# An antibody Fv against an archaeal MoaD/ThiS family protein

The surface this Fv covers on its target, an archaeal MoaD/ThiS family protein, is made mostly of strands and adjoining loops, with a short stretch of helix. It combines exposed hydrophobic side chains with several glutamates and arginines.

Target sequence: MHIEVLCFGPLAEALGWRNRQVILPDAARIIDLVSQLGIEVWNTAGLAFAINGEMATSDSILTEGMEVALLPPLSGG

Starting Fv: VH: QVQLQQSGPGLVKPSQTLSLTCAISGDSNSKSIPLKNWIRQSPSRGLEWLGRIFLAFGGDNDYALSVKSRITINPDTSKNQFSLQLNSVTPEDTAVYYCARRQNKRKGRFNIWGQGTLVTVSS VL: DIQMTQSPSSLSASVGDRVTITCRASQTDSRQLAWYQQKPGKAPKLLIYAKKKLASGVPSRFSGSGSGTDFTLTISSLQPEDFATYYCQQQDYDYTFGQGTKVEIK

The two are predicted to dock like this:
């Protein structure tokens, strides 16, 4: 399945992109996206998630065409 | 229906701060947090993305490199608004400024722009 | 800095024509490409995102394609409401727009 991924702030700088389509197995969860992107260190540091603009958790199940925002912890908010 | 309405002065003197506000209406029952953007358009440079903000509470602002040192985008959740401030303006900042709201839904991506505000930077 | 160069800068076409507009990125990494339509005095409207996905409410006569640095917007059968200026935008990092292509009635 195809997932649209948004990255912000220092995560976007580390990855080198702000928006990307990612291919995941059917019924994958956000934690599987984190693993495929190699950003587990960010997750343990308090990465937050949203699916189609609604706050989500790392165990949320993904479906085709969803947009996942990866929100690093920032002191300003 | 969701609408974006822009407000702010259309004339700003050089070296001063350009300030615009975008008010979102018709979206009071949405659980989905939209991605919010500022874009400008001028005859000499065309369309330019200026920056975006996602969470009204978080510090998740992204700014274009060309304006990063001078730009601030702020939420105002109490008024369902977000603002643009561009410091130290010059005549090259003269443009039509747009706010835009992006949201992903089951039927696909929705992208709605404000009406545009012509801002002239002149003595 | 990714530059987006559109061609042609303008074209004339008749209702029913197949219209093709191209956009070239200065770098090869653009995986997220959008197309917008703008009419005089109006804000741009999103047509295509992620190279080929239609935005909500956009007619199926619009399609997008491309790979590497070369991208295409196609209107399969031009309608009277399609006379406008069209812009591409890469969304991977810089959100850079092309300079526009004006489609005029012949």
């Amino acid at each position: 399945m195809h997932i649209e991924v948004l990255c912000f702030g220092p995560l976007a700088e580390a990855l080198g992109w702000r928006n990307r389509q990612v291919i995941l197995p059917d019924a994958a969860r956000i934690i599987d996206l984190v693993s495929q992107l190699g950003i587990e260190v960010w997750n343990t540091a308090g990465l937050a998630f949203a699916i189609n603009g609604e706050m989500a958790t790392s165990d949320s199940i993904l479906t085709e065409g969803m947009e996942v925002a990866l929100l690093p912890p920032l002191s300003g908010g | 229906q969701v609408q974006l309405q822009q407000s702010g002065p259309g004339l700003v003197k050089p070296s001063q701060t350009l300030s615009l506000t975008c008010a979102i209406s018709g979206d009071s029952n949405s659980k989905s947090i939209p991605l919010k953007n500022w874009i400008r358009q001028s005859p000499s440079r065309g369309l330019e993305w200026l920056g975006r903000i996602f969470l009204a509470f978080g510090g998740d602002n992204d700014y274009a490199l060309s304006v990063k040192s001078r730009i601030t985008i702020n939420p105002d959740t109490s008024k369902n608004q977000f603002s643009l401030q561009l410091n130290s303006v010059t005549p090259e900042d003269t443009a039509v400024y747009y706010c835009a709201r992006r949201q992903n839904k089951r039927k696909g991506r929705f992208n709605i722009w404000g009406q545009g505000t012509l801002v002239t930077v002149s003595s | 800095d990714i530059q987006m160069t559109q061609s042609p800068s303008s074209l004339s076409a008749s209702v029913g024509d197949r219209v093709t507009i191209t956009c070239r990125a200065s770098q090869t990494d653009s995986r997220q490409l959008a197309w917008y339509q703008q009419k005089p005095g109006k804000a741009p409207k999103l047509l295509i995102y992620a190279k080929k996905k239609l935005a909500s409410g956009v007619p199926s006569r619009f399609s997008g394609s491309g790979s590497g640095t070369d991208f295409t917007l196609t209107i399969s059968s031009l309608q009277p409401e399609d006379f406008a200026t069209y812009y591409c935008q890469q969304q991977d990092y810089d959100y850079t727009f092309g300079q526009g292509t004006k489609v005029e009635i012949k």

All structures and binding changes described here are computational predictions, not experimental observations. Binder residues carry H: for the heavy chain or L: for the light chain, and target residues have no prefix. Numbering is sequential along each chain and follows no antibody scheme. Each round mutates the parent sequence, meaning the best design so far.

## CDR-H2 and CDR-L3

Round 1 tests H:G58N. Against the target, this variant is predicted to perform better than the parent sequence. The glycine in CDR-H2 has no stable contact, whereas asparagine brushes A48, L71, P72 and L74. A side chain here may help cover this nonpolar patch, although the contacts are light. H:G58N is carried forward.

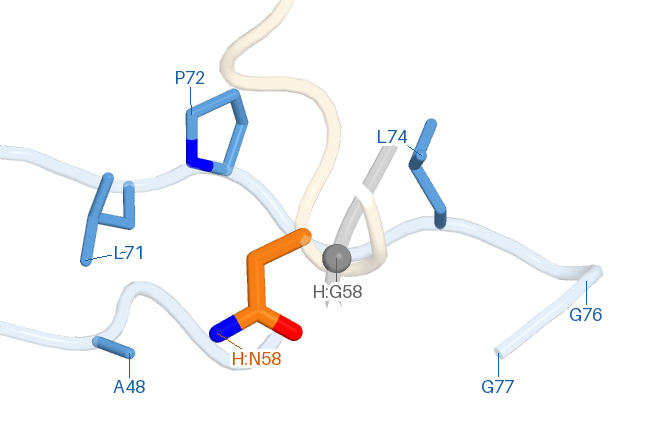
H:G58N near A48, L71, P72 and L74, with the old residue in gray, the new one in orange and target residues in blue. Dashes in these pictures mark polar contacts in a single prediction; the description keeps to bonds found in a majority of the models.

Round 2 tests L:D92Y. By the model's reckoning, it is a far weaker binder than the parent sequence. The aspartate in CDR-L3 pairs its backbone with those of R18 and N19 through hydrogen bonds. With tyrosine, the model cannot place the binder reliably, so there are no new contacts to explain the result. The mutation is dropped.

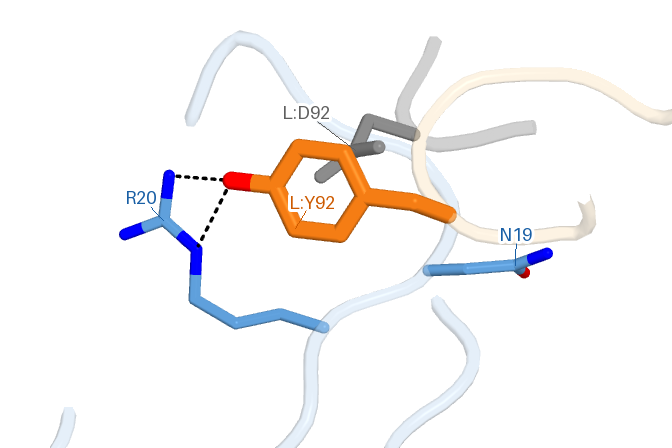
L:D92Y with N19 and R20.

Round 3 tests H:G59V + L:Y93E, for which we'd expect weaker binding than the parent sequence's. Valine rests against G9, where glycine only grazes F8, G9, P72 and L74. Glutamate keeps the backbone hydrogen bond to R18 but gives up the tyrosine's packing against G16, W17 and R18. Losing the ring is a plausible cost, though this round cannot separate the two mutations. Neither is kept.

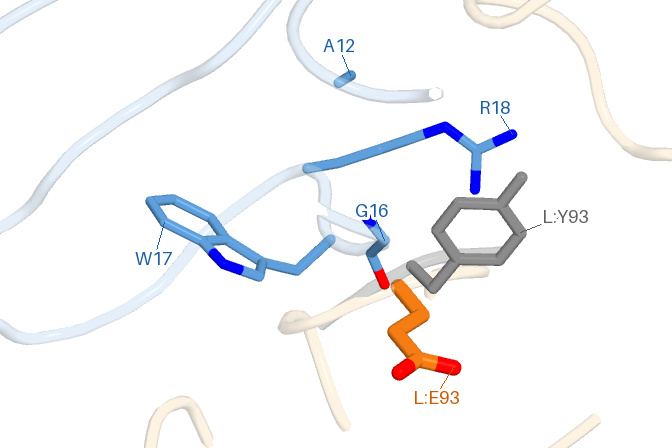
L:Y93E with A12, G16, W17 and R18.

In round 4, H:D60Y + L:D92S yields a tighter predicted binder. The aspartate at H:60 already touches F8 and L71; tyrosine extends that packing to P72 and L74 and hydrogen-bonds to the P72 backbone. Serine at L:92 preserves the backbone pairing with R18 and N19. An aromatic ring seems better suited to the hydrophobic patch than a carboxylate, but either mutation could supply the gain. Both enter the parent sequence.

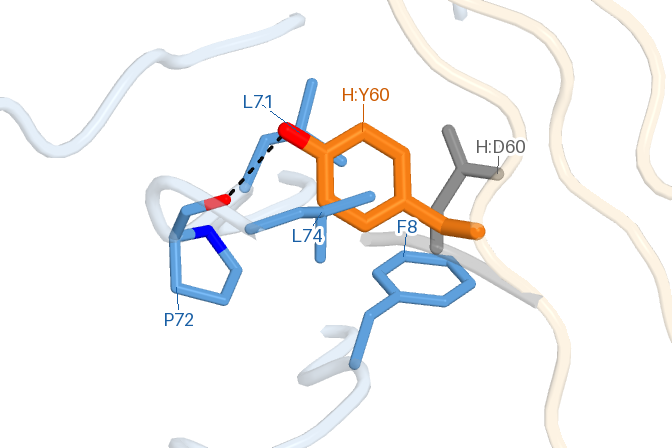
H:D60Y with F8, L71, P72 and L74.

Round 5 tests L:Y93E alone, and the variant is predicted to perform far worse than the parent sequence. Tyrosine lies across A12, G16, W17 and R18 and makes a backbone hydrogen bond to R18. Glutamate holds no lasting contact, and H:D62 also loses its contacts with F8 and G9. This surface appears to need a broad ring more than a negative charge, despite the nearby arginine. L:Y93 stays.

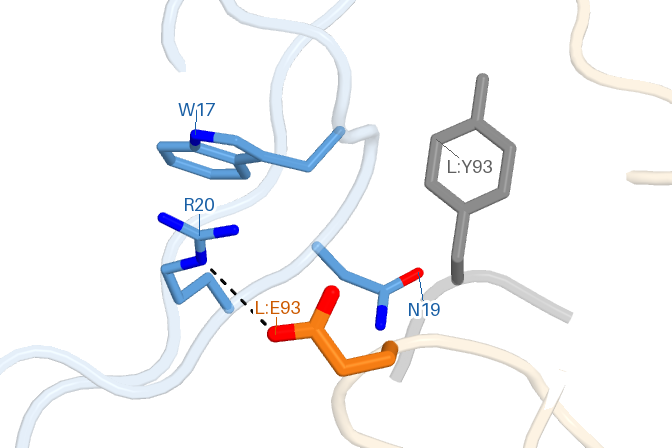
L:Y93E with W17, N19 and R20, the old binder overlaid on the new pose.

Round 6 tests L:Q91E, which the model rates a much weaker binder than the parent sequence. Both glutamine and glutamate only skim N19, but the binder shifts, and CDR-H1 loses contacts with N52, G53 and E54. The two side chains are similar in shape, so the added charge may be what disturbs the fit. The mutation is discarded.

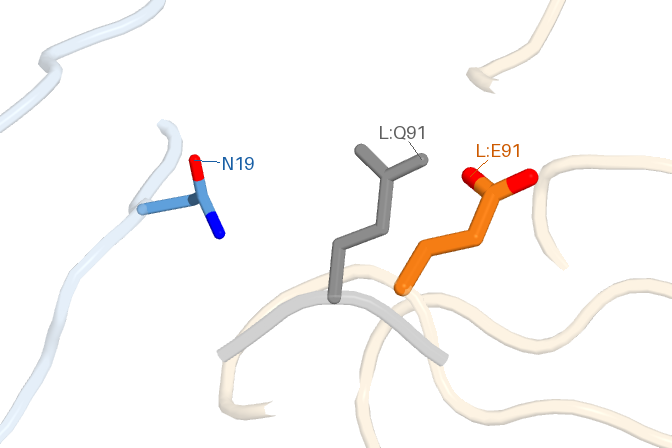
L:Q91E beside N19.

## The acidic strand residues and the patch around F8

For round 7's L:A50E, we'd expect binding to be weaker than the parent sequence's. The alanine in CDR-L2 sits just within reach of E4, while glutamate finds no steady partner. Elsewhere, H:Y60 loses its hydrogen bond to P72, and H:N104 lets go of N52 and E67. Repulsion from E4 is a reasonable explanation. Alanine is retained.

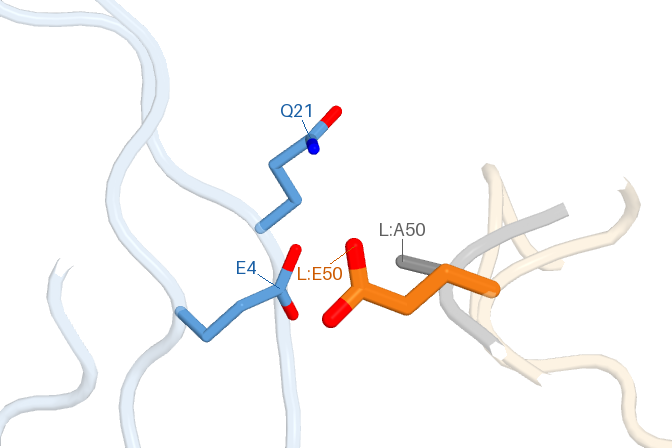
L:A50E with E4 and Q21.

In round 8, H:F54I yields a far looser binder in the model. The phenylalanine in CDR-H2 lies against F8, A69 and L71. Isoleucine keeps F8 and L71 but no longer reaches A69, and the CDR-H1 contacts rearrange. Hydrophobicity alone seems insufficient here, with the flat ring probably filling the site better than a shorter, branched chain. H:F54 stays.

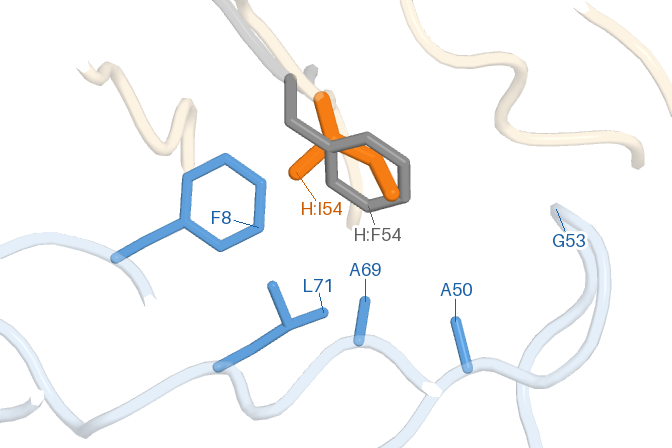
H:F54I with F8, A50, G53, A69 and L71.

Round 9 tests H:R109L. Against the target, its computed performance is far worse than the parent sequence's. The arginine in CDR-H3 forms a salt bridge with E67, whereas leucine merely grazes N19. L:R31 also ends up near the like-charged R20. The likely cost is removing a positive partner from an acidic part of the target. Arginine is kept.

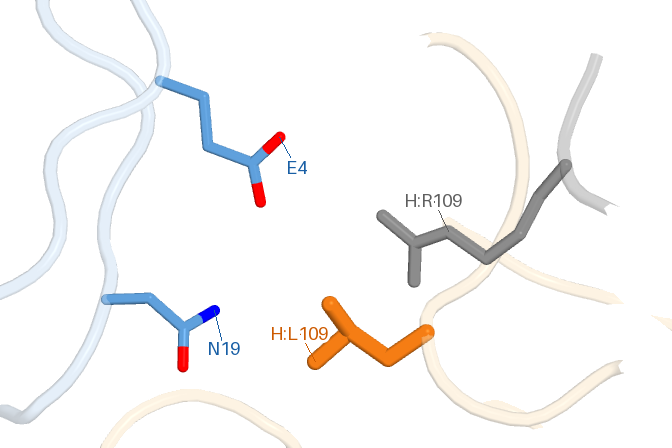
L-shaped

Round 10 tests H:F54L + L:Y93S, by the model's reckoning a far weaker binder than the parent sequence. Leucine, like isoleucine before it, touches F8 and L71 but misses A69. Serine preserves the backbone hydrogen bond to R18 and none of the tyrosine's packing. The result fits a need for rings at both sites, though their shares of the loss are unknown. Both mutations are dropped.

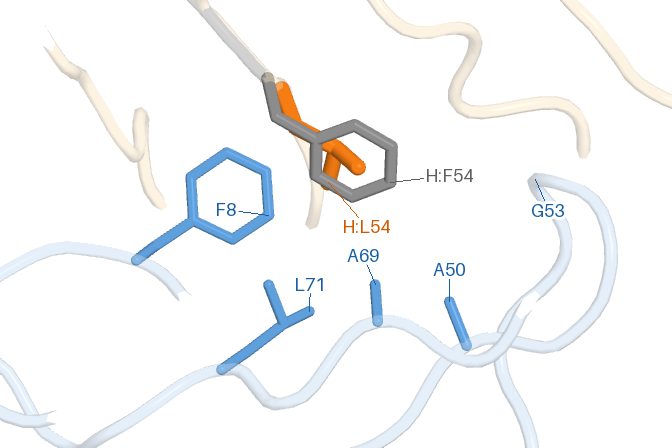
H:F54L with F8, A50, G53, A69 and L71.

## The backbone pairing at R18 and N19

Round 11 tests L:S92R, for which we'd expect stronger binding than the parent sequence's. Arginine makes the same backbone hydrogen bonds with R18 and N19 as serine, and H:W49 loses its packing against R18, so the contacts do not explain the gain. It does suggest that size alone is not what counts against tyrosine in round 2. L:S92R is carried forward.

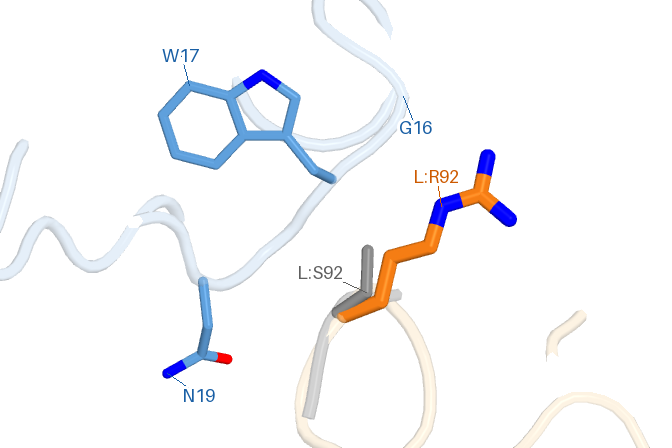
L:S92R with G16, W17 and N19.

In round 12, H:N104M + L:R92S yields a looser predicted binder. The asparagine in CDR-H3 hydrogen-bonds to N52 and leans on E67, while methionine only rests against N52. Serine keeps the backbone pairing at L:92, and H:W49 regains R18. Because L:R92S undoes the previous gain, the loss cannot be pinned on methionine. The parent sequence is unchanged.

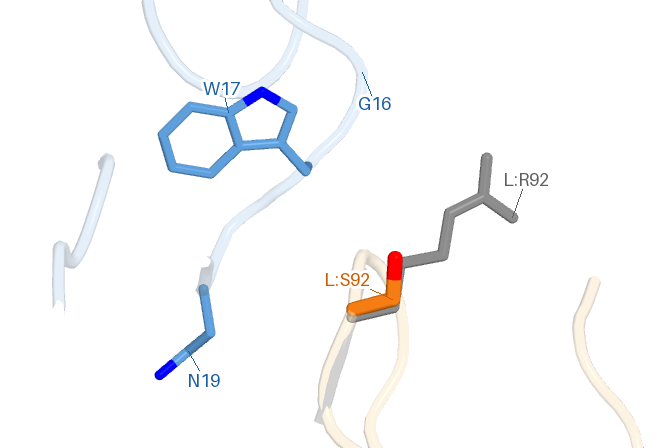
L:R92S with G16, W17 and N19.

## The N52 to M55 loop and the wider binding site

Round 13 tests H:I33H, which is predicted to perform far worse than the parent sequence. The isoleucine in CDR-H1 packs against G53 and pairs with its backbone. Histidine trades both contacts for a hydrogen bond to E67, and neighboring H:S32 loses its bond to the N52 backbone. The new polar contact apparently cannot make up for the loosened hold on this loop. H:I33 stays.

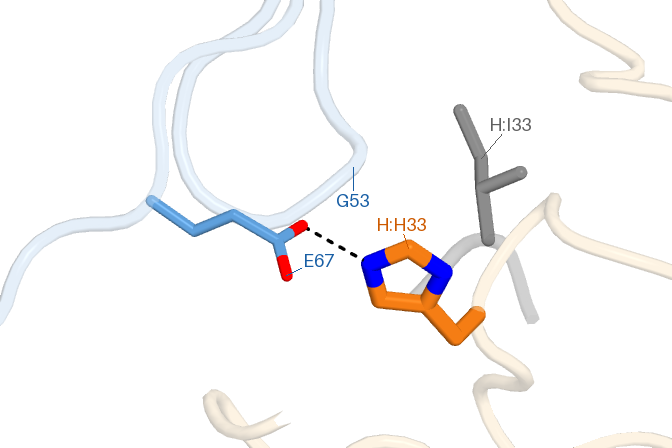
H:I33H with G53 and E67, the old binder overlaid on the new pose.

Round 14 tests H:K105G, and the model rates it a much weaker binder than the parent sequence. Neither lysine nor glycine has a stable target contact, but adjacent H:N104 loses N52 and E67. Glycine may make CDR-H3 too flexible, or the lost charge may reduce attraction to the acidic surface. Lysine is retained.

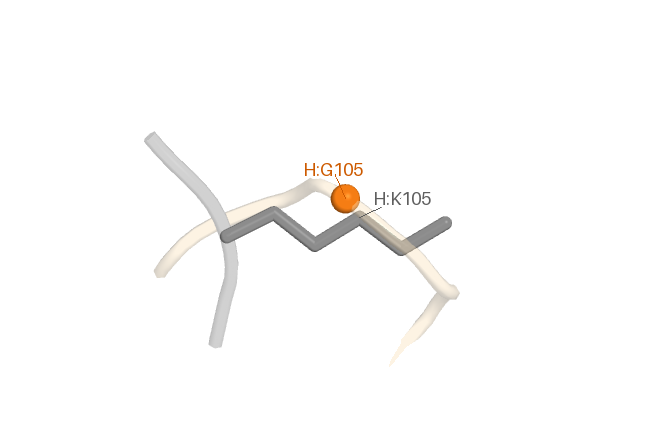
H:K105G, with the old binder overlaid on the new pose and no target residue near enough to draw.

For round 15's H:R106A, we'd expect binding to be far weaker than the parent sequence's. Again, neither residue steadily touches the target, yet CDR-H1 loses contacts with N52, G53 and E54. Direct contacts give no explanation, so an effect on loop shape or longer-range electrostatics is only a guess. The mutation is dropped.

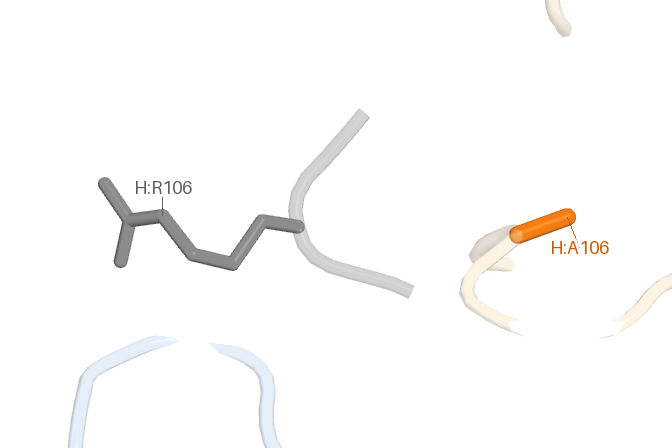
H:R106A, with the old binder overlaid on the new pose and no target residue within drawing range.

In round 16, H:A56I yields a far looser binder in the model. The alanine in CDR-H2 lightly touches M55 and L71. Isoleucine presses against G53 and M55, while H:K31 leaves E54 and the hydrogen bonds from H:S32 and H:I33 to the target loop disappear. The extra bulk probably displaces CDR-H1. Alanine is kept.

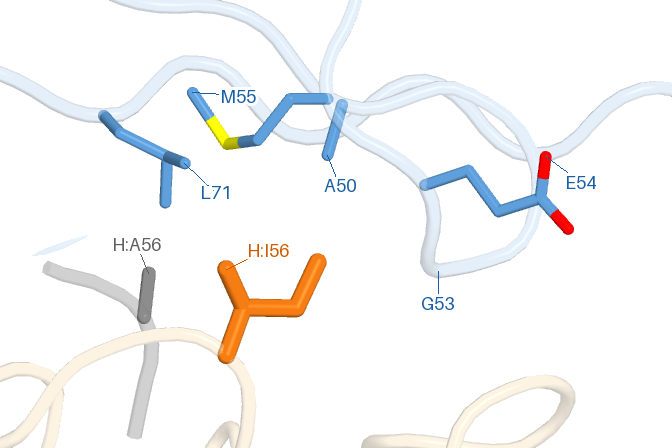
H:A56I with A50, G53, E54, M55 and L71.

Round 17 tests L:Q91L, whose computed performance is far worse than the parent sequence's. Glutamine packs against N19 in this parent, whereas leucine makes a backbone hydrogen bond to it. CDR-H1 loses contacts with N52, G53 and E54, and H:R52 comes close to the like-charged R18. Since glutamate and leucine both fare badly, charge cannot be the whole story, and the neutral amide may help set the binder's orientation. L:Q91 stays.

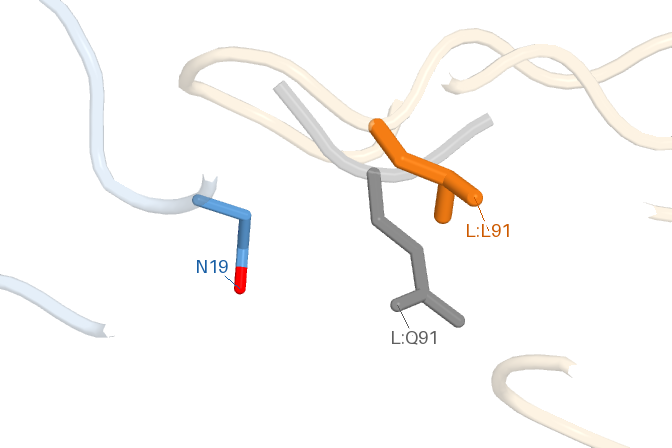
L:Q91L beside N19.

## The whole interface

The best design is the round 11 variant, which differs from the start by H:G58N + H:D60Y + L:D92R. It is predicted to bind far better than the starting Fv, and its interface is modelled with confidence.

Final Fv: VH: QVQLQQSGPGLVKPSQTLSLTCAISGDSNSKSIPLKNWIRQSPSRGLEWLGRIFLAFNGYNDYALSVKSRITINPDTSKNQFSLQLNSVTPEDTAVYYCARRQNKRKGRFNIWGQGTLVTVSS VL: DIQMTQSPSSLSASVGDRVTITCRASQTDSRQLAWYQQKPGKAPKLLIYAKKKLASGVPSRFSGSGSGTDFTLTISSLQPEDFATYYCQQQRYDYTFGQGTKVEIK

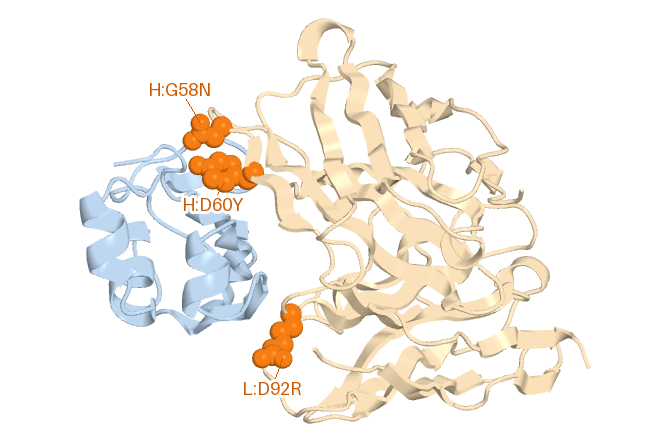
The final complex, with the target in pale blue, the binder in pale orange and side chains that differ from the start as orange spheres.

The predictions favor aromatic rings at the main packing sites: H:F54 on F8, A69 and L71, and L:Y93 across A12 and G16 to R18. They also favor extending CDR-H2 toward P72 and L74 with H:N58 and probably H:Y60, which is tested only alongside another mutation.

On the acidic side, they favor a basic CDR-H3. H:R109 bridges to E4 and E67 in the final model, and H:K105 and H:R106 matter even without steady contacts. Backbone hydrogen bonds from H:I33 to G53 and from L:92 to R18 and N19 appear to align the binder. Arginine does best of the residues tried at L:92, as does glutamine at L:91.

The changes to avoid, according to the model, are removing the rings at H:54 or L:93, stripping positive residues from CDR-H3, placing glutamate at L:50 or L:91, and putting tyrosine at L:92. The predictions also favor isoleucine over histidine at H:33 and a small side chain at H:56, which together leave CDR-H1 seated on N52 to E54.